# Reading a minibinder's interface with a DUF5675 protein

The starting design is a helical minibinder of 90 residues, modelled against a DUF5675 domain-containing protein from Candidatus Thiomargarita nelsonii. It lies along a largely hydrophobic helix of the target and reaches onto the neighbouring strands and loops.

Target sequence: MILNGIALNRPLGFYNGILLPFSECRKGVIYLLNIFGQIQKEAIMAWNFLYLCRSSTTTHWGKLYLFNDKQTWEFFCDTYELLWRADSKGRSKSSKSRIRNGKYEIKVRTDGSKGWRLELSETGHRTYIQIHRAHKTMYIEGCILPIHSSDVRKIQKKISSVGKKKVYKKSRYGTDKLRNADPELQVRSIQLMEKMKERYDKLSQGKKGKATILITTVLPPSVTPK

Starting design: MFTKEEKKVAKKFLNNAGIGSHKEQEKMEEIIDANSIKEFKKAILKAIKKLVSKDDPKRKELEAELKAAGDDLKKFFEVLRKLLLHLARQ

Co-folded model of the target and the binder:
């Protein structure tokens, strides 16, 4: 939802979920916001493998989309991440927070017990931010976990029951909430990673550019030729 | 340059829309935080030098355009737009 020209009567909060004092925004900042909107559209039109639409800044959940050969975003799976938690410098708190929205180059990793997975590059002070299978306990320190849609409600119920009691600080951020493990949750998450690998391998054939993920709180636009 | 509320609006939009890489967003936040037209120009120059390779001919092109802009704020915005479009197309 991009404002063109003078947008003194258009609330920007509808686009990003923040109610903005529209009448207090002068021409200079509106012009800057229009530039940002142009950049977002240009980045979406470049080759990207993944689009993560986080549902809001206050929920763990997002929707992951794959870019297909028909130039559209195709829903792939739900995702789980930690919430945003800032460190003393206002940055993404190490091991306690999701990473910032943005565009990230992704690289394939195959080492270790998690097997095939994608690692985000250039994450500032954060390291080893990956898209990898969910552990059967849902343990997480900042990575992006593919979740089969059939598991979403089950996880939400467990989070809600813990959240009603101020009992476990580490469980407040999603860690330890499934300590009595759910192996089938992990199996289904692994299957999602296997399907993602198949799509990556197919779509990367003949590509010379770098694969990227876009992480936003905005639904992906339709990128059909119509 | 921008008011406190305008800076907040611009940064929120920048982040929610996922504009650019992590490093690019850090430079955009520095530009948004500029307190004068001169600081705004200097922040754009710093972003060009940090984000565009020395080997990329676009770097010298943008630096020259920014220098030629004098104190013209509209021209600073145009240089910024060209910088960000160049980065997005890479």

The binder's first and fifth helices flank that target helix, and binder residues F13, L14, I19, M28, I32 and L84 gather around the target's F36. Salt bridges border this oily patch, joining binder E6 to target R26, binder E29 to target R100, and binder R89 to target E42.

Every structure and binding effect described here is computed, and none is measured. Each design is compared with the parent sequence, meaning the best one so far, and a substitution is carried forward only if it improves on that parent.

## I19F

Does the I19F variant enhance predicted binding to the target? No, it reduces it greatly.

Binder I19 sits in the loop after the first helix, nestled against the target's F36, I39 and Q40. With phenylalanine there, the binder can no longer be placed reliably. Both side chains are hydrophobic, so the likely problem is shape: a broad, flat ring may not fit where the branched isoleucine does.

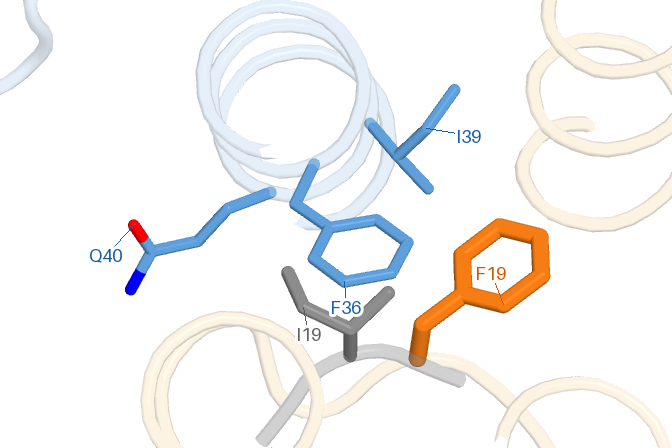
I19F overlaid on the parent's pose, with the old side chain in gray, the new one in orange, and target residues F36, I39 and Q40 in blue. Each close-up shows one of several predicted models, with close polar atoms joined by dashes; the discussion ignores those that don't recur across predictions.

## A88D

Where does A88D belong: stronger binder, weaker binder, or no change? It is predicted to be a much weaker binder.

A88, near the end of the binder's fifth helix, rests against the target's E42. Aspartate would bring a negative charge up to that glutamate, and the design yields no trustworthy complex. Repulsion between the carboxylates is a plausible cause.

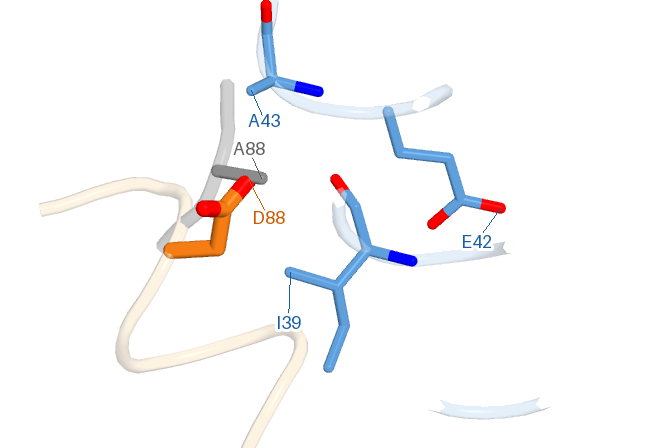
A88D with target residues I39, E42 and A43.

## S21Y

Does S21Y reduce the binder's computed affinity for the target? Yes, by a wide margin.

The binder's loop residue S21 only grazes target K103, yet with tyrosine in its place the binding arrangement becomes uncertain. So faint a contact does not explain the loss, though the loop may need a small residue here.

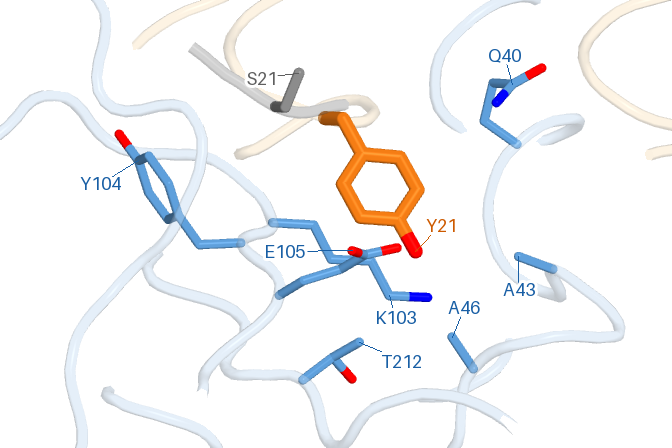
S21Y with nearby target residues, including Q40, A43, K103 and Y104.

## L84Q

Is L84Q expected to enhance binding? No, predicted binding falls sharply.

From the fifth helix, binder L84 presses on the target's F36 and I39, in the middle of the hydrophobic patch. The glutamine design has no dependable placement. Burying an amide probably costs it hydrogen bonds to water that these nonpolar neighbours cannot replace.

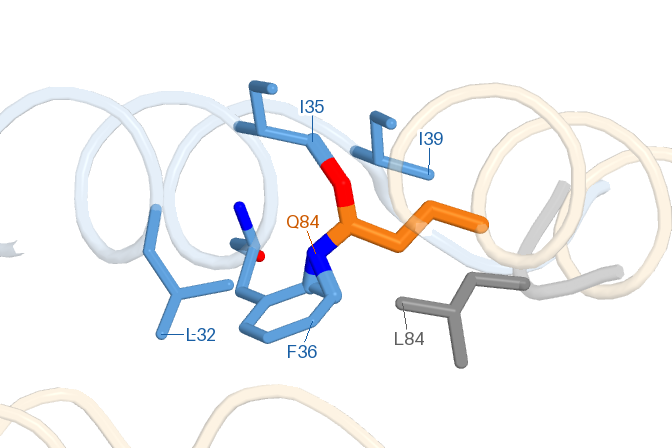
L84Q with target residues L32, I35, F36 and I39.

## G20L

Does G20L make a stronger binder, a weaker one, or no difference? The prediction is a far weaker one.

Binder G20 lies in the loop and forms a backbone-to-backbone hydrogen bond with target K103. With leucine, it is unclear how the proteins meet. Glycine can adopt backbone angles that other residues find costly, and the loop may rely on that freedom.

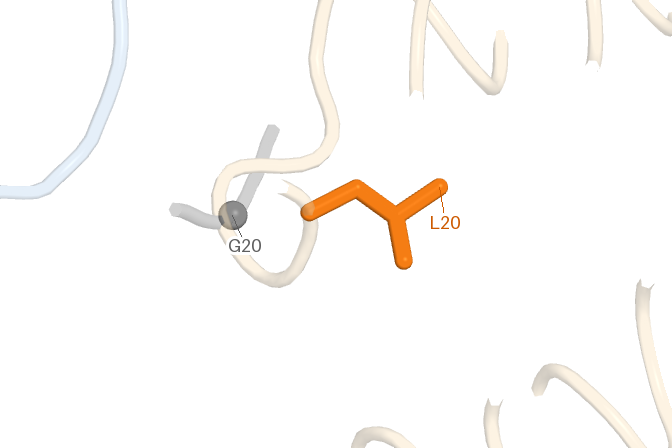
G20L overlaid on the parent's pose, with no target residue near enough to be drawn.

## R89Y

Does R89Y lower the modelled affinity? Yes, it lowers it greatly.

At the end of the fifth helix, binder R89 lies against target E42 and forms a salt bridge with it. The tyrosine design gives no convincing complex. Tyrosine offers bulk and a hydroxyl group but no positive charge, which suggests that the charge pairing matters.

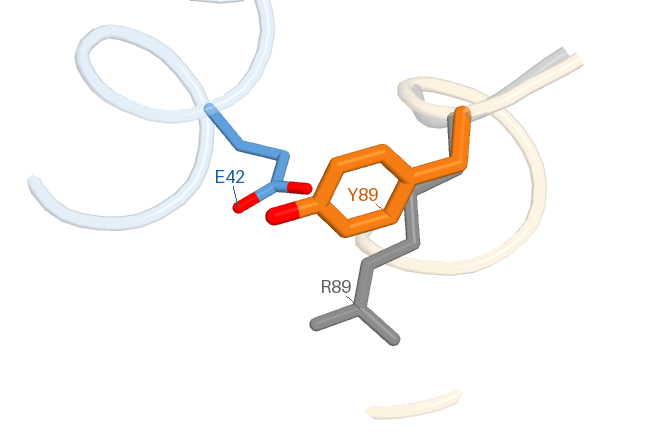
R89Y overlaid on the parent's pose, beside target E42.

## Q25F

Does Q25F improve predicted binding? No, it makes it much worse.

Q25, in the binder's second helix, leans on target R100 and hydrogen bonds to the backbone of target N101. Phenylalanine leaves the docking in doubt. Its ring cannot make that hydrogen bond and may also crowd this polar loop of the target.

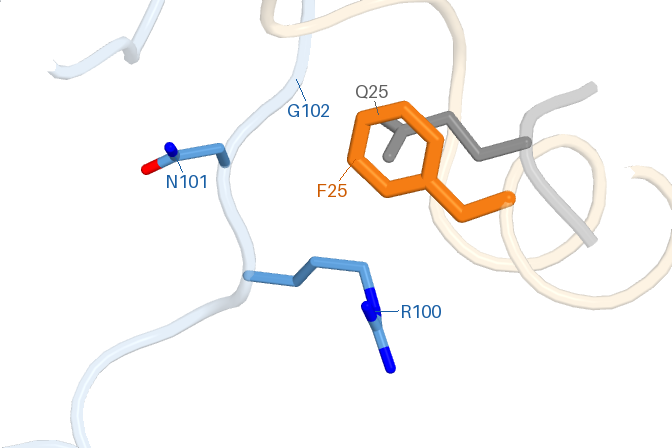
Q25F with target residues R100, N101 and G102.

## R81I

Which bin takes R81I: stronger, weaker, or unchanged? Its computed binding is far weaker.

Binder R81, in the fifth helix, lies against the target's I35. Isoleucine might seem a natural partner for another isoleucine, but no reliable bound structure emerges. Perhaps the short, branched side chain lacks arginine's flexible reach, or suits a partly exposed helical position less well.

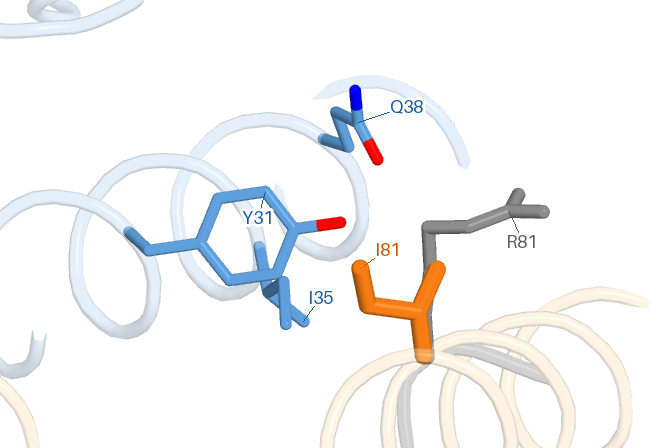
R81I overlaid on the parent's pose, with target residues Y31, I35 and Q38.

## V9F

Does V9F reduce the expected affinity? Yes, and severely.

V9, in the binder's first helix, tucks against the target's L20 and C25. With phenylalanine, the binder's position on the target becomes uncertain. As at position 19, an aromatic ring may be too large for a space that a smaller aliphatic group already fills.

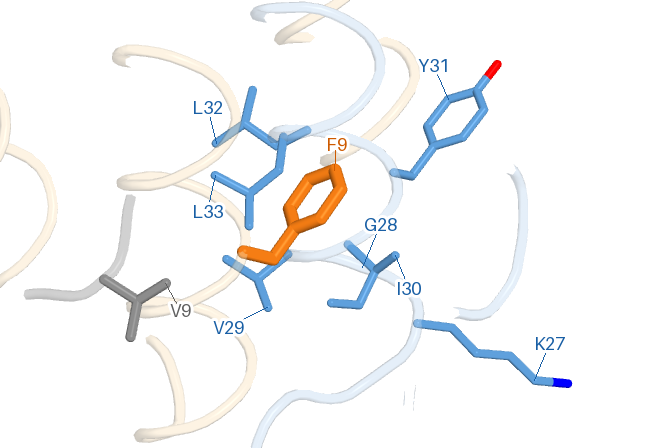
V9F overlaid on the parent's pose, with target residues including V29, L32 and L33.

## H22Y

Does the H22Y variant enhance predicted binding? Yes, it enhances it.

H22, in the binder's second helix, rests on the target's R100, T123 and G124. Tyrosine keeps these contacts and also reaches target Y104. Elsewhere, binder K12 gains a hydrogen bond to the backbone of target L19, and binder N16 settles against target I18.

The longer aromatic side chain appears to fill available room while preserving what histidine does, although the distant gains may contribute too. H22Y is carried forward in the new parent sequence.

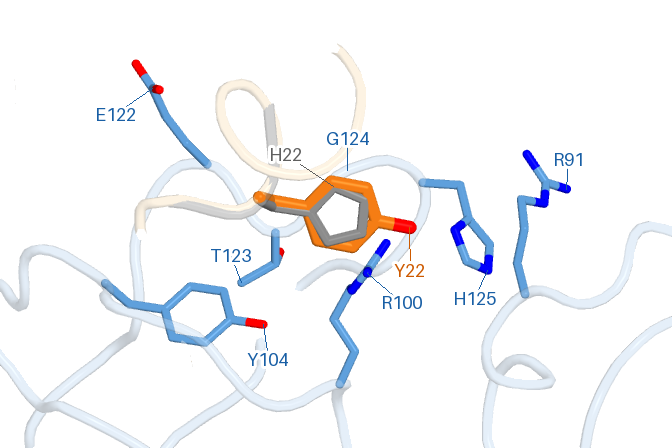
H22Y with target residues including R100, Y104, T123 and G124.

## G20Q

Against the parent sequence carrying H22Y, is G20Q stronger, weaker, or the same? It is modelled as a much weaker binder.

Glutamine keeps the loop's backbone hydrogen bond to target K103, and binder I19 gains a contact with target A43. Farther away, however, binder V9 loses its hold on the target's L20, P21 and C25. A side chain at position 20 may reshape the loop and shift the first helix. Since polar glutamine and nonpolar leucine both fare badly, the loss of glycine itself is the likely cause.

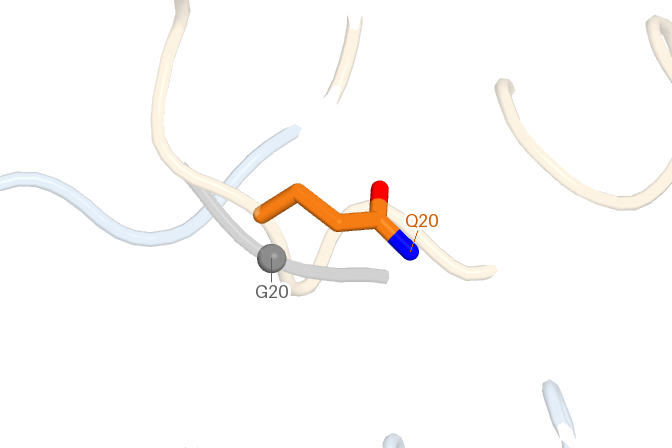
G20Q, with no target residue close enough to be drawn.

## A17S

Does A17S reduce predicted affinity? Yes, it reduces it.

Binder A17, in the first helix, touches target Q40. Serine keeps that contact and adds a hydrogen bond to Q40 through its backbone, while binder E78 gains one to target Y31. In exchange, binder K12 loses its bond to the backbone of target L19, and binder V9 and F13 part from target P21 and I18, respectively. The new polar contacts apparently do not make up for a less well seated first helix.

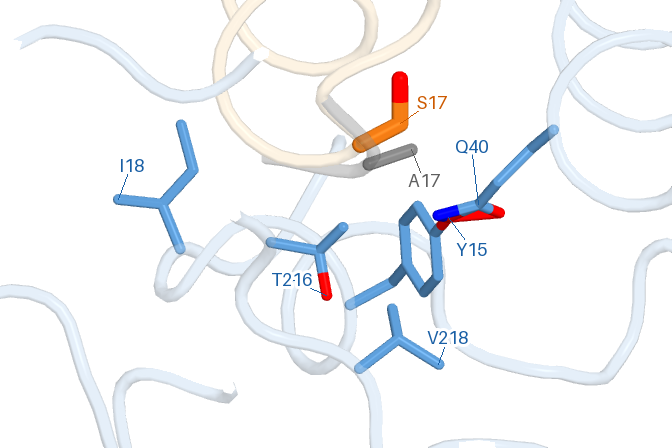
A17S with target residues Y15, I18, Q40, T216 and V218.

## L85I

Does L85I strengthen the computed binding? No, it weakens it.

L85, in the binder's fifth helix, touches the target's I39 and E42, whereas isoleucine reaches only I39. The side chains are isomers, but isoleucine branches closer to the backbone. That shape probably covers the target helix less well, and it is also somewhat less favorable within a helix.

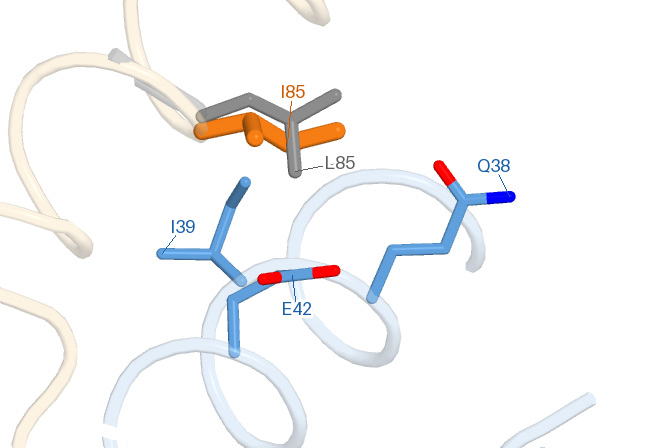
L85I with target residues Q38, I39 and E42.

## R89H

How does R89H sort: stronger binder, weaker binder, or no change? It is a far weaker binder in the prediction.

The parent sequence pairs binder R89 with target E42, and the histidine design cannot be positioned with any certainty. Histidine is shorter than arginine and mostly uncharged at neutral pH. Taken with R89Y, this points to a need for a long, positively charged side chain.

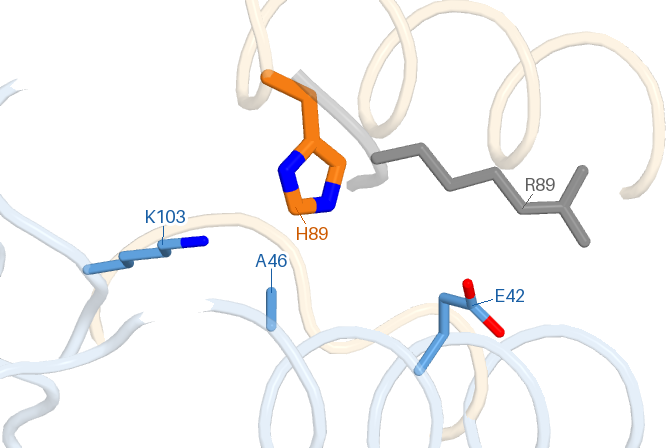
R89H overlaid on the parent's pose, with target residues E42, A46 and K103.

## R81Y

Is R81Y expected to reduce affinity? Yes, the predicted drop is large.

Arginine at this binder position lies on target I35, while tyrosine leaves no credible complex to inspect. Neither a branched aliphatic group nor an aromatic ring replaces it successfully, so hydrophobic surface alone seems insufficient. Flexibility, charge or both may matter.

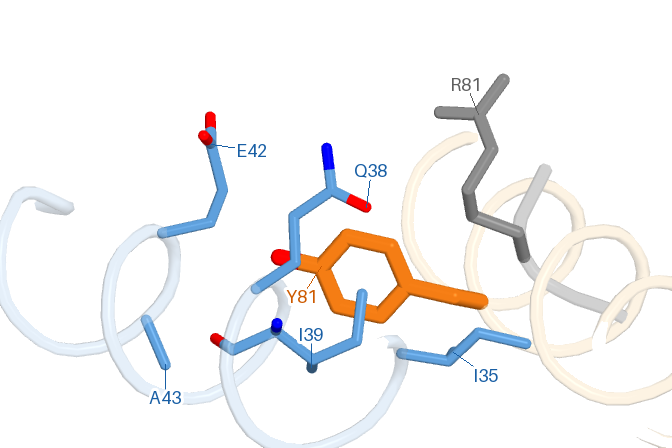
R81Y overlaid on the parent's pose, with target residues including I35, Q38 and I39.

## F13M

Does F13M enhance modelled binding? No, it reduces it greatly.

In the current parent sequence, F13 projects from the binder's first helix among the target's Y15, N16, I18, L20, L33, F36 and G37. Methionine retains only L33. Binder V9 also loses target C25, binder N16 loses target I18, and the hydrogen bond from binder K12 to target L19 disappears. The broad ring seems to fill the space between the target's helix and strands in a way that a slender, flexible chain cannot.

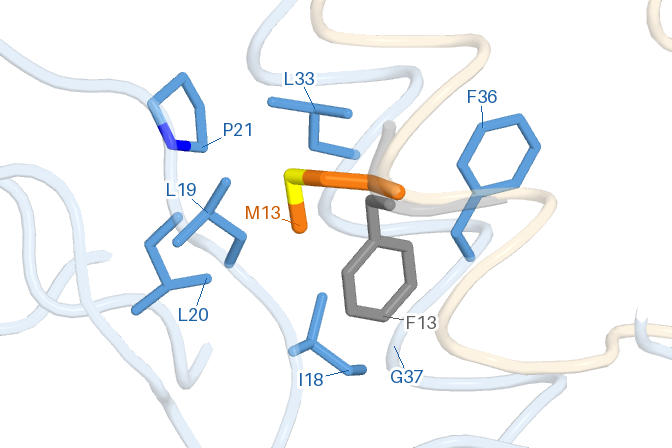
F13M with target residues including I18, L20, L33 and F36.

## A88L

Is A88L a stronger binder, a weaker binder, or no different? It is predicted to be stronger.

Alanine at this site in the binder's fifth helix touches only target E42. Leucine keeps that contact and extends to target A43, and binder M28 regains a contact with target F36. The position evidently has room for a larger, uncharged side chain, which supports the inference that aspartate's difficulty here is its charge. A88L joins H22Y in the parent sequence.

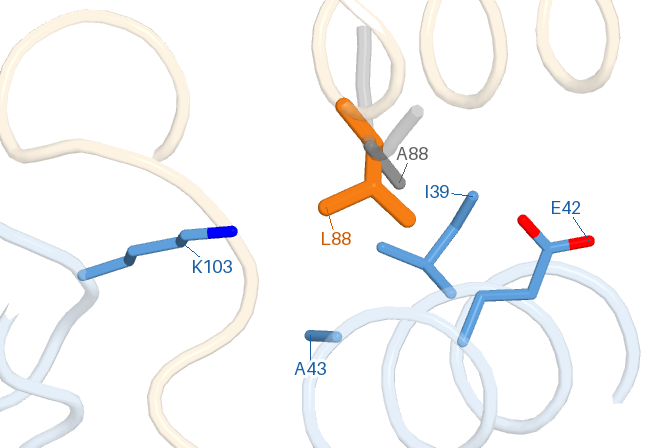
A88L with target residues I39, E42, A43 and K103.

## A10I

Does A10I reduce the binder's computed affinity? Yes, by a great deal.

A10, in the binder's first helix, only brushes the target's V29, L32, L33 and F36. Isoleucine makes firmer contact with V29 and L32, and the backbone of binder A17 gains a hydrogen bond to target Q40. But binder E6 loses its packing against target R26 and its hydrogen bond to that residue's backbone, while binder V9 loses target C25. The added bulk may act as a wedge, lifting the early part of the helix away.

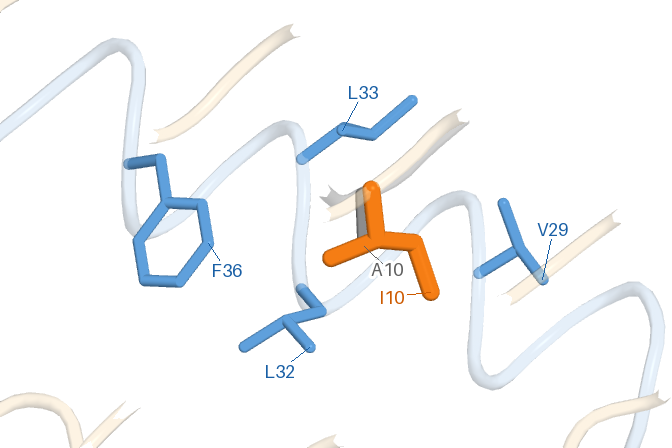
A10I with target residues V29, L32, L33 and F36.

## H22Y+A88L

The best design overall is H22Y+A88L. It is predicted to bind far better than the starting design, and its interface is modelled with confidence.

Final sequence: MFTKEEKKVAKKFLNNAGIGSYKEQEKMEEIIDANSIKEFKKAILKAIKKLVSKDDPKRKELEAELKAAGDDLKKFFEVLRKLLLHLLRQ

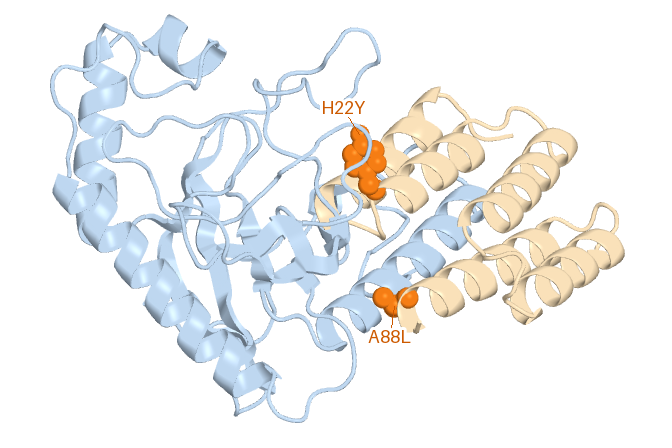
The whole final complex, with the target in pale blue, the binder in pale orange, and the side chains changed by H22Y+A88L as orange spheres.

What, then, does this target want from a binder? The predictions favor a closely fitted hydrophobic surface around its L33, F36 and I39. On the binder, that means an aromatic ring at F13, a branched aliphatic chain at I19, leucines at 84 and 85, and compact residues at V9, A10 and A17. Extra size is favored at binder position 22, where tyrosine reaches target Y104, and at 88, where leucine reaches target A43.

Around that core, the predictions favor keeping the binder's G20 and small S21 in the loop, the Q25 amide facing the backbone of target N101, a long, flexible R81 beside target I35 and Q38, and a positive R89 opposite target E42. The binder's E6 and E29 also pair with target R26 and R100, though no substitution tests them.

The predictions argue against added bulk at binder positions 9, 10, 19 and 21, a side chain at 20, a polar group at 84, a negative charge next to target E42, and rings in place of binder Q25, R81 or R89. Above all, they favor substitutions that add a contact while leaving the rest of the interface seated.